# Nanobody variants against the FAD assembly factor SdhE

The target was the FAD assembly factor SdhE from Alphaproteobacteria.

Target sequence: MKENLNNKDLIIKKLIYRSKYTGTKETDILLSNFVDAHIYDLTFEQLKTYQSILDTGDPRIWRLAIDNEISNDEKELYLLNMIKKSGNIND

Starting nanobody, numbered sequentially along the chain: QLQLVESGGGLVQAGGSLRLSCTASGFSDYMGWFRQGPGKEREFVASINTLLRNTYYADSVKGRFTISRDNAKNTLYLQMNSLKSEDTAVYYCAAIRSKREGAVTRPEGYNYWGKGTRVTVSS

Co-folded model of the target and the binder:
């Protein structure tokens, strides 16, 4: 299959683009900080989890990262905490 | 322009199976199936991401329907088993351009739609 070459790198590139350029300005900035700091250190399973967070849309991402809504998914919660820290550590 | 052409609809008895196909004229990162029953709004059925293959199903079809994609043929499939009369609907193929503003399970996030194929489940 022609996607056999470096599929993780392709996935990361698409997730960076989705994070930086395809949502609201505020959420793009938040996710830009996260991907710049962390995306190359994520496991394949964590990349799948991050993609699923993006798939739920910006209103949910904002509620979970900024408005203190708590996810019931432990894998999701771990990534959401990293996103929160990337956006504003000291308020 | 991305074009989507559905096929495989028809009349089937309850408990039966049917396989829908949707041929796309180009690549899309997300594709999905929606359906519209008589007097109802268009509702989500299933979707798939073509790279990571994350799949999403409406609760009403979980365990009975399977979404899959043949990337070489740019063809999306929906295998529908254990069909019920409430599955009667026009089924639409849809695709998006990987935008983040809406959920992949909602019709507002999809920019490209087929014309639909009718499925009738008789008792």
């Amino acid at each position: 299959m022609k996607e056999n070459l470096n599929n993780k790198d392709l996935i990361i590139k698409k997730l960076i683009y989705r994070s930086k350029y395809t949502g609201t300005k505020e959420t793009d900035i938040l996710l830009s900080n996260f991907v710049d700091a962390h995306i190359y250190d994520l496991t394949f399973e964590q990349l799948k989890t991050y993609q699923s967070i993006l798939d739920t849309g910006d209103p949910r991402i904002w509620r979970l990262a900024i408005d203190n809504e708590i996810s019931n998914d432990e894998k999701e919660l771990y990534l959401l905490n990293m996103i929160k820290k990337s956006g504003n550590i000291n308020d | 322009q991305l074009q989507l052409v559905e096929s495989g609809g028809g009349l089937v008895q309850a408990g039966g199976s049917l396989r829908l196909s949707c041929t796309a004229s180009g690549f899309s990162d997300y594709m999905g199936w929606f359906r519209q029953g008589p007097g109802k709004e268009r509702e989500f059925v299933a979707s798939i991401n073509t790279l990571l293959r994350n799949t999403y199903y409406a609760d009403s079809v979980k365990g009975r329907f399977t979404i899959s994609r043949d990337n070489a043929k740019n063809t999306l499939y929906l295998q529908m088993n254990s069909l019920k009369s409430e599955d009667t609907a026009v089924y639409y193929c849809a695709a998006i351009r990987s935008k983040r503003e809406g959920a992949v399970t909602r019709p507002e996030g999809y920019n490209y739609w087929g014309k639909g194929t009718r499925v009738t489940v008789s008792s």

All structures and binding outcomes here are computational predictions, and none has been measured.

1. The first step changed the nanobody's L to Y at position 52, where leucine rested against SdhE's I11, F44, K48 and Q51. The mutation was predicted to be damaging, so the starting design remained the reference, the best design so far. No reliable pose emerged, perhaps because tyrosine was too bulky for this largely hydrophobic patch.

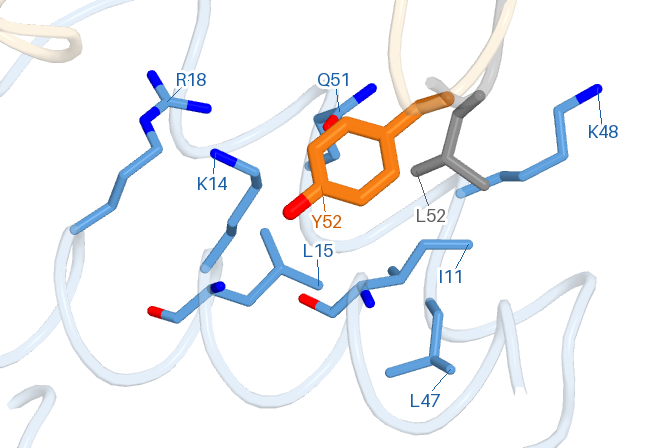
L to Y at position 52, laid onto the earlier pose, with the old side chain gray, the new one orange and target I11, K14, L15, R18, L47, K48 and Q51 blue. These views use one predicted model apiece and draw its polar contacts as dashes; only those that persist from model to model count as bonds in the text.

2. Two mutations came together: D to E at position 29 and Y to F at position 56. D29 had formed a salt bridge with target K14, while Y56 had hydrogen-bonded to and leaned on target D55. The pair was predicted to be damaging and left the pose uncertain. Either the longer acid or the missing hydroxyl could have been responsible.

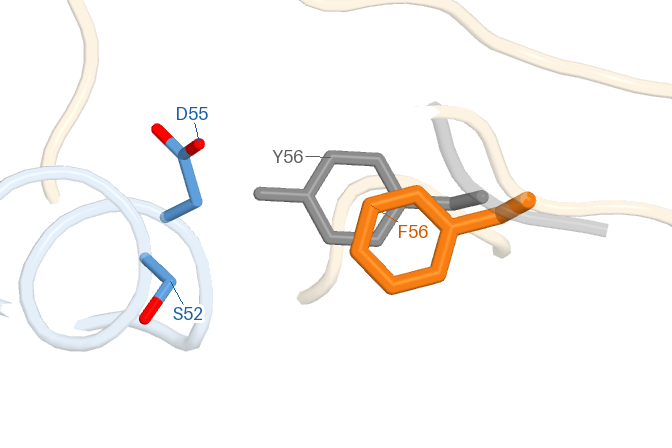
Y to F at position 56, beside target S52 and D55.

3. Next came D to W at position 29 with E to N at position 101. The old residues had paired with target K14 and touched target G23, respectively. The prediction was damaging, with no dependable pose. Giving up a salt bridge for a large neutral ring was a plausible cost, though neither mutation was tested alone.

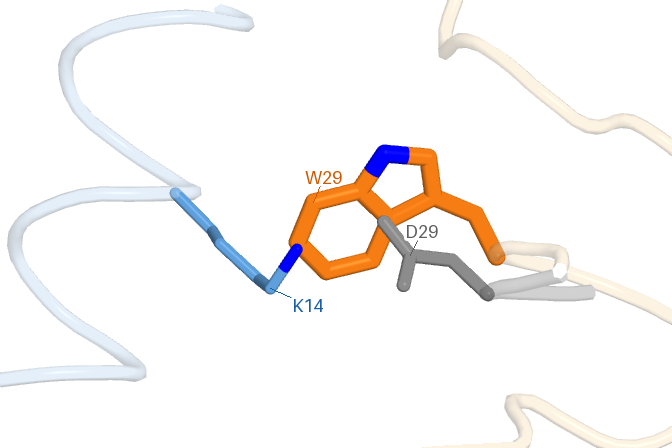
D to W at position 29, laid onto the earlier pose near target K14.

4. This step changed N to S at position 49, where asparagine hydrogen-bonded to target Q51. It was predicted to be advantageous and became the reference. Serine kept the bond, nanobody Y30 gained a hydrogen bond and packing with the same glutamine, and nanobody F27 settled against target K14. The smaller side chain may have let its neighbors move closer.

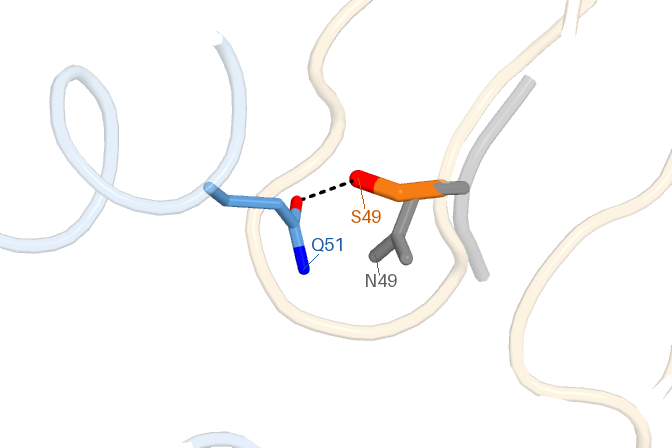
N to S at position 49, with target Q51.

5. Y to F at position 56 was then tried alone, at the tyrosine that lay against target D55 and hydrogen-bonded to it. The predicted effect was severely damaging, and the nanobody could not be placed reliably. Phenylalanine lacks only the hydroxyl, which suggested that this group's bond to the target's carboxylate mattered greatly.

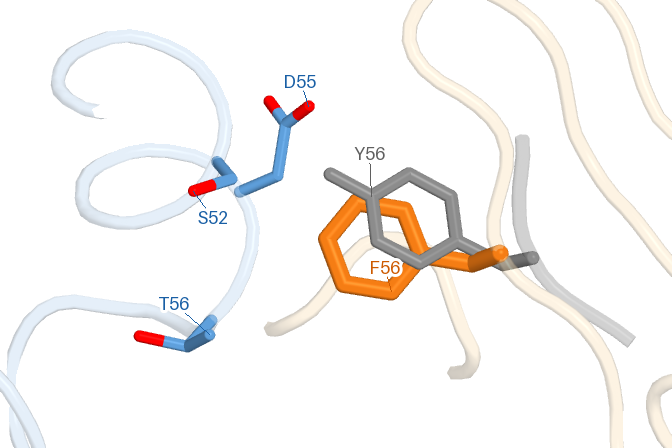
Y to F at position 56, near target S52, D55 and T56.

6. N to Y at position 54 accompanied R to Y at position 100. N54 had hydrogen-bonded to target K48. R100 had formed salt bridges with SdhE's D28 and D58, bonded to the backbone of its R18 and S19, and lain against its T22, L31 and L54. The combination was predicted to be severely damaging, with no trustworthy pose. Losing a positive charge in that acidic pocket seemed the likelier cause, but position 54 may have contributed.

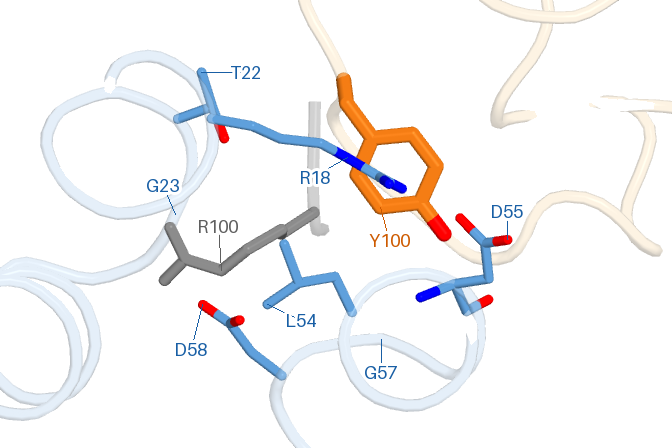
R to Y at position 100, laid onto the earlier pose among target R18, T22, G23, L54, D55 and D58.

7. The mutation L to I at position 51 altered a residue nestled against target L10, I11 and K14. It was predicted to be damaging and made the pose unreliable. Isoleucine is similarly hydrophobic but branches closer to the backbone, so shape may have mattered against this helix.

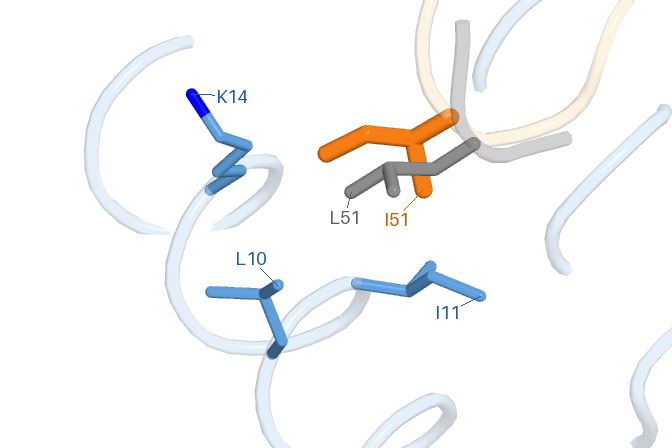
L to I at position 51, with target L10, I11 and K14.

8. This step combined L to S at position 52 with K to L at position 99. L52 had covered target I11, F44, L47, K48 and Q51, whereas K99 had only grazed target R18 and T22. The result was predicted to be severely damaging, with no clear placement. A small polar serine would probably leave the hydrophobic patch uncovered, although its effect was not isolated.

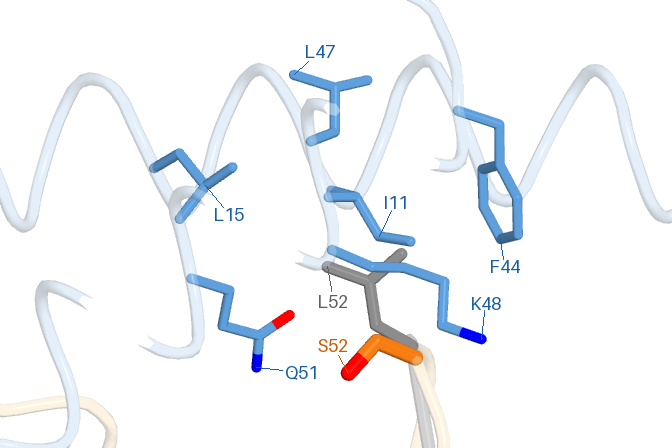
L to S at position 52, among target I11, L15, F44, L47, K48 and Q51.

9. Y to D at position 30 replaced a residue that packed against and hydrogen-bonded to target R18, Q51 and D55. It was predicted to be tolerated, with essentially no change, and was not carried forward. Aspartate made no lasting target contact, and packing was lost between nanobody F27 and target K14 and between nanobody R100 and target D58. New contacts may have compensated: nanobody N54 met target Q51, and nanobody E101 met target G23 and T24.

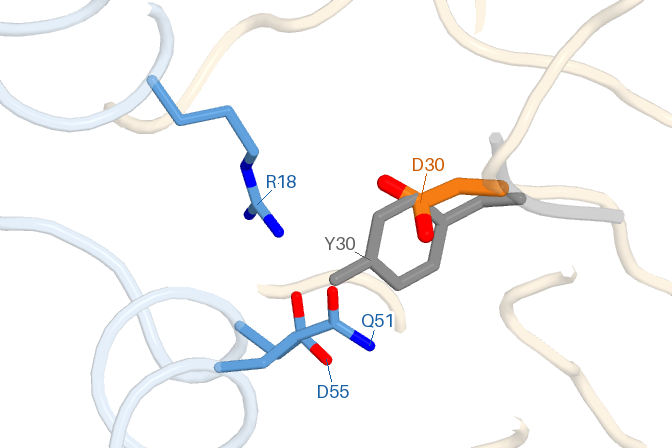
Y to D at position 30, with target R18, Q51 and D55.

10. K to R at position 99 changed a residue that only brushed target R18 and T22. The swap was predicted to be damaging. Arginine touched the same residues just as lightly, while nanobody N54 lost a hydrogen bond to target K48. The local contacts did not explain the result, though the distant loss hinted at a shifted pose.

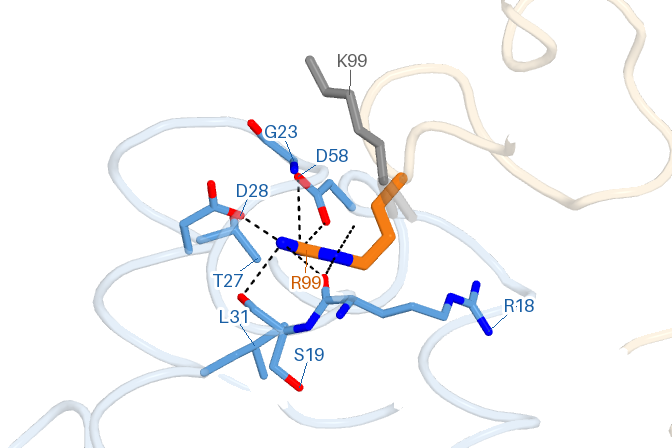
K to R at position 99, with the old binder laid onto the new pose near target R18, S19, G23, D28, L31 and D58.

11. K to R at position 99 returned alongside V to P at position 104. K99 had skimmed target R18 and T22, and V104 had rested on target D55, their backbones joined by a hydrogen bond. Together the mutations were predicted to be severely damaging, and no credible pose appeared. Proline has no backbone NH and restricts loop shape, which could explain the larger drop than in step 10.

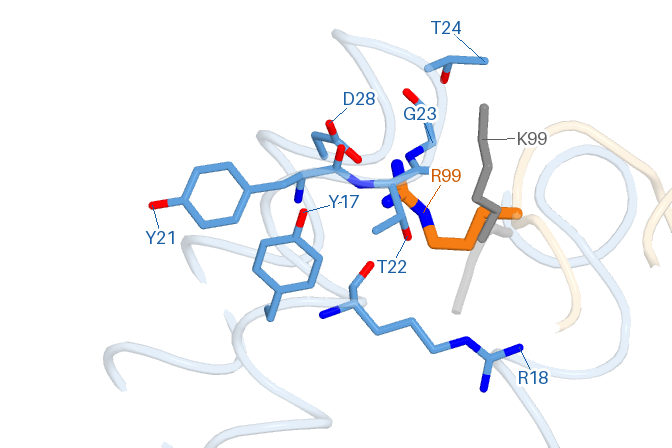
K to R at position 99, laid onto the earlier pose beside target Y17, R18, Y21, T22 and D28.

12. Y to H at position 30 was paired with Y to H at position 56. Both tyrosines had hydrogen-bonded to target D55, and Y30 also to target R18 and Q51. The prediction was severely damaging, with the pose unresolved. Steps 5 and 9 pointed to position 56 as the more sensitive site, where the shorter histidine might not have reached its partner.

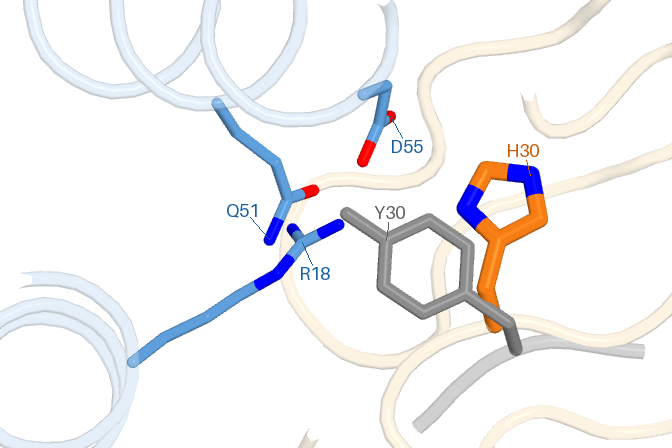
Y to H at position 30, with target R18, Q51 and D55.

13. This step made E to R at position 101 and A to H at position 103. E101 had lightly touched target T22, D58 and P59, and A103 had sat against target T56. Predicted to be advantageous, the pair became the reference. R101 took over the pocket that nanobody R100 had occupied, forming salt bridges with SdhE's D28 and D58, bonding to its T22 and the backbone of its R18 and S19, and lying along its L31 and L54. H103 only grazed target D55. Nanobody K99 met target Y17 and nanobody G102 gained a backbone bond to target L54, while nanobody Y30 let go of target Q51. Replacing an acid with arginine beside an acidic pocket probably helped, but the mutations were not separated.

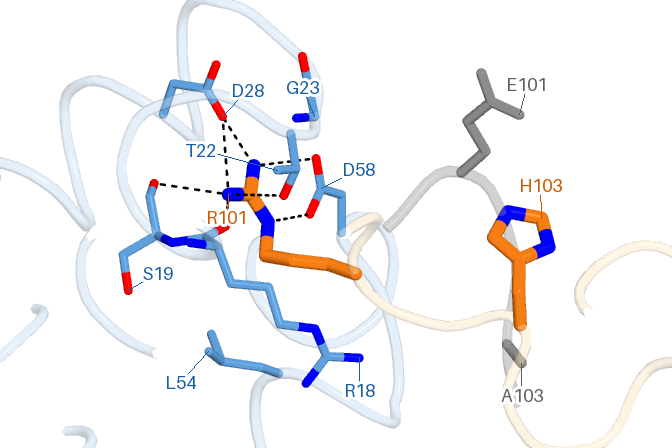
E to R at position 101 and A to H at position 103, with the old binder laid onto the new pose near target R18, S19, T22, D28, L54 and D58.

14. S to N at position 49 came with K to R at position 99. S49 had hydrogen-bonded to target Q51, while K99 had leaned on target Y17 and made a backbone bond to target T22. The pair was predicted to be damaging. R99 kept the lysine's contacts, but N49 scarcely reached its partner, and nanobody L52 lost its backbone bond to target K48. Given steps 4 and 10, both mutations may have contributed.

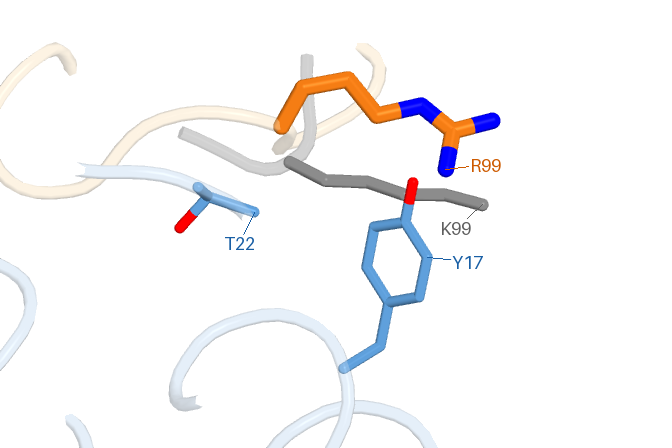
K to R at position 99, beside target Y17 and T22.

15. L to I at position 51 was combined with R to Q at position 100. L51 had contacted target L10, I11 and K14, and R100 by now held only a backbone hydrogen bond to target R18. The predicted effect was damaging. Both new residues kept those contacts, leaving the result unexplained, although isoleucine had also fared poorly in step 7.

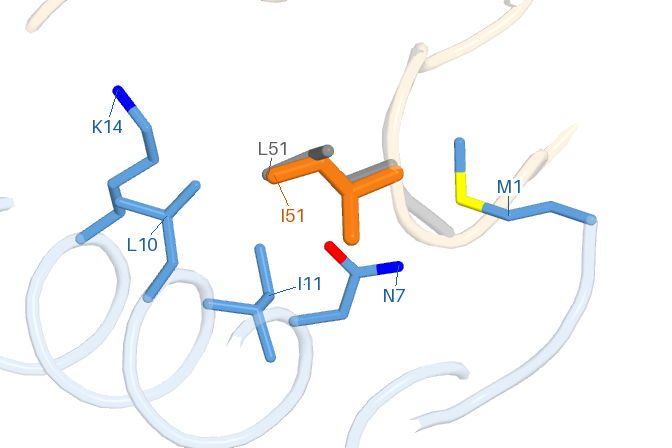
L to I at position 51, near target M1, N7, L10, I11 and K14.

16. R to G at position 53 was joined by N to D at position 111. R53 had made a backbone hydrogen bond to target K48, and N111 had no consistent target contact. The mutations were predicted to be advantageous and were kept. G53 only brushed that lysine, and D111 stayed off the interface. Nanobody Y30 regained its hold on target Q51, while nanobody K99 left target Y17 and approached the like-charged target R18. Nanobody L52 and R100 lost their backbone bonds to the target. Less positive charge near target K48, or a more flexible loop, might have helped, but neither mutation could be credited alone.

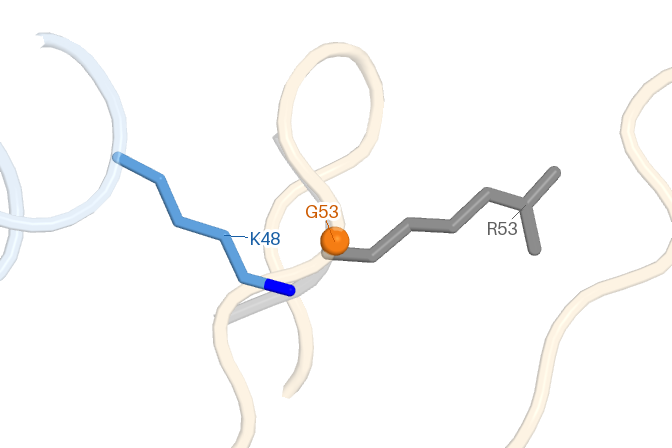
R to G at position 53, with target K48.

The best design overall came from step 16 and carried S49, G53, R101, H103 and D111. Together these were predicted to be strongly advantageous over the start, with a confidently modelled interface.

Final sequence: QLQLVESGGGLVQAGGSLRLSCTASGFSDYMGWFRQGPGKEREFVASISTLLGNTYYADSVKGRFTISRDNAKNTLYLQMNSLKSEDTAVYYCAAIRSKRRGHVTRPEGYDYWGKGTRVTVSS

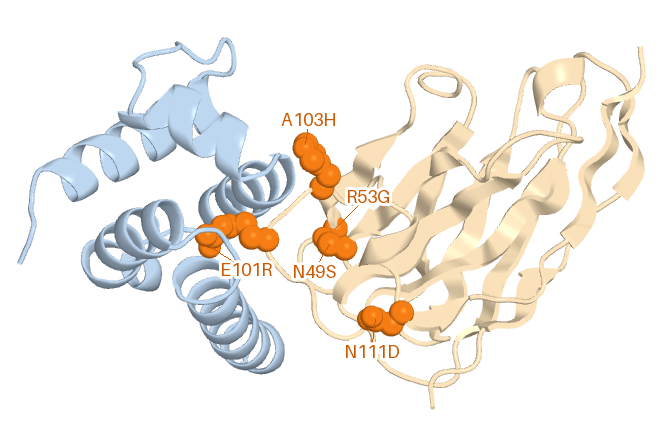
The whole final complex, with the target pale blue, the nanobody pale orange and the side chains that differ from the start as orange spheres.

Against SdhE, the predictions favored an arginine reaching into the pocket between target D28 and D58, supplied in the best design by position 101. They favored leucines at nanobody positions 51 and 52 against the helical surface around target L10, I11 and L47. The preferred polar contacts were a tyrosine at 56 for target D55 and a small serine at 49 for target Q51. Nanobody D29, paired with target K14, and V104, against target D55, also appeared worth keeping, though both were changed only in combinations. Lysine was preferred to arginine at 99, where it ended in a salt bridge with target D55, while position 30 accepted aspartate despite the tyrosine's extensive contacts.

The predictions disfavored removing the hydroxyl at 56, changing the branching at 51 and placing tyrosine at 52. Combinations that put serine at 52, proline at 104 or tyrosine in place of the pocket arginine fared especially poorly. Even conservative swaps were often costly, suggesting that this surface rewarded side-chain shape as well as charge.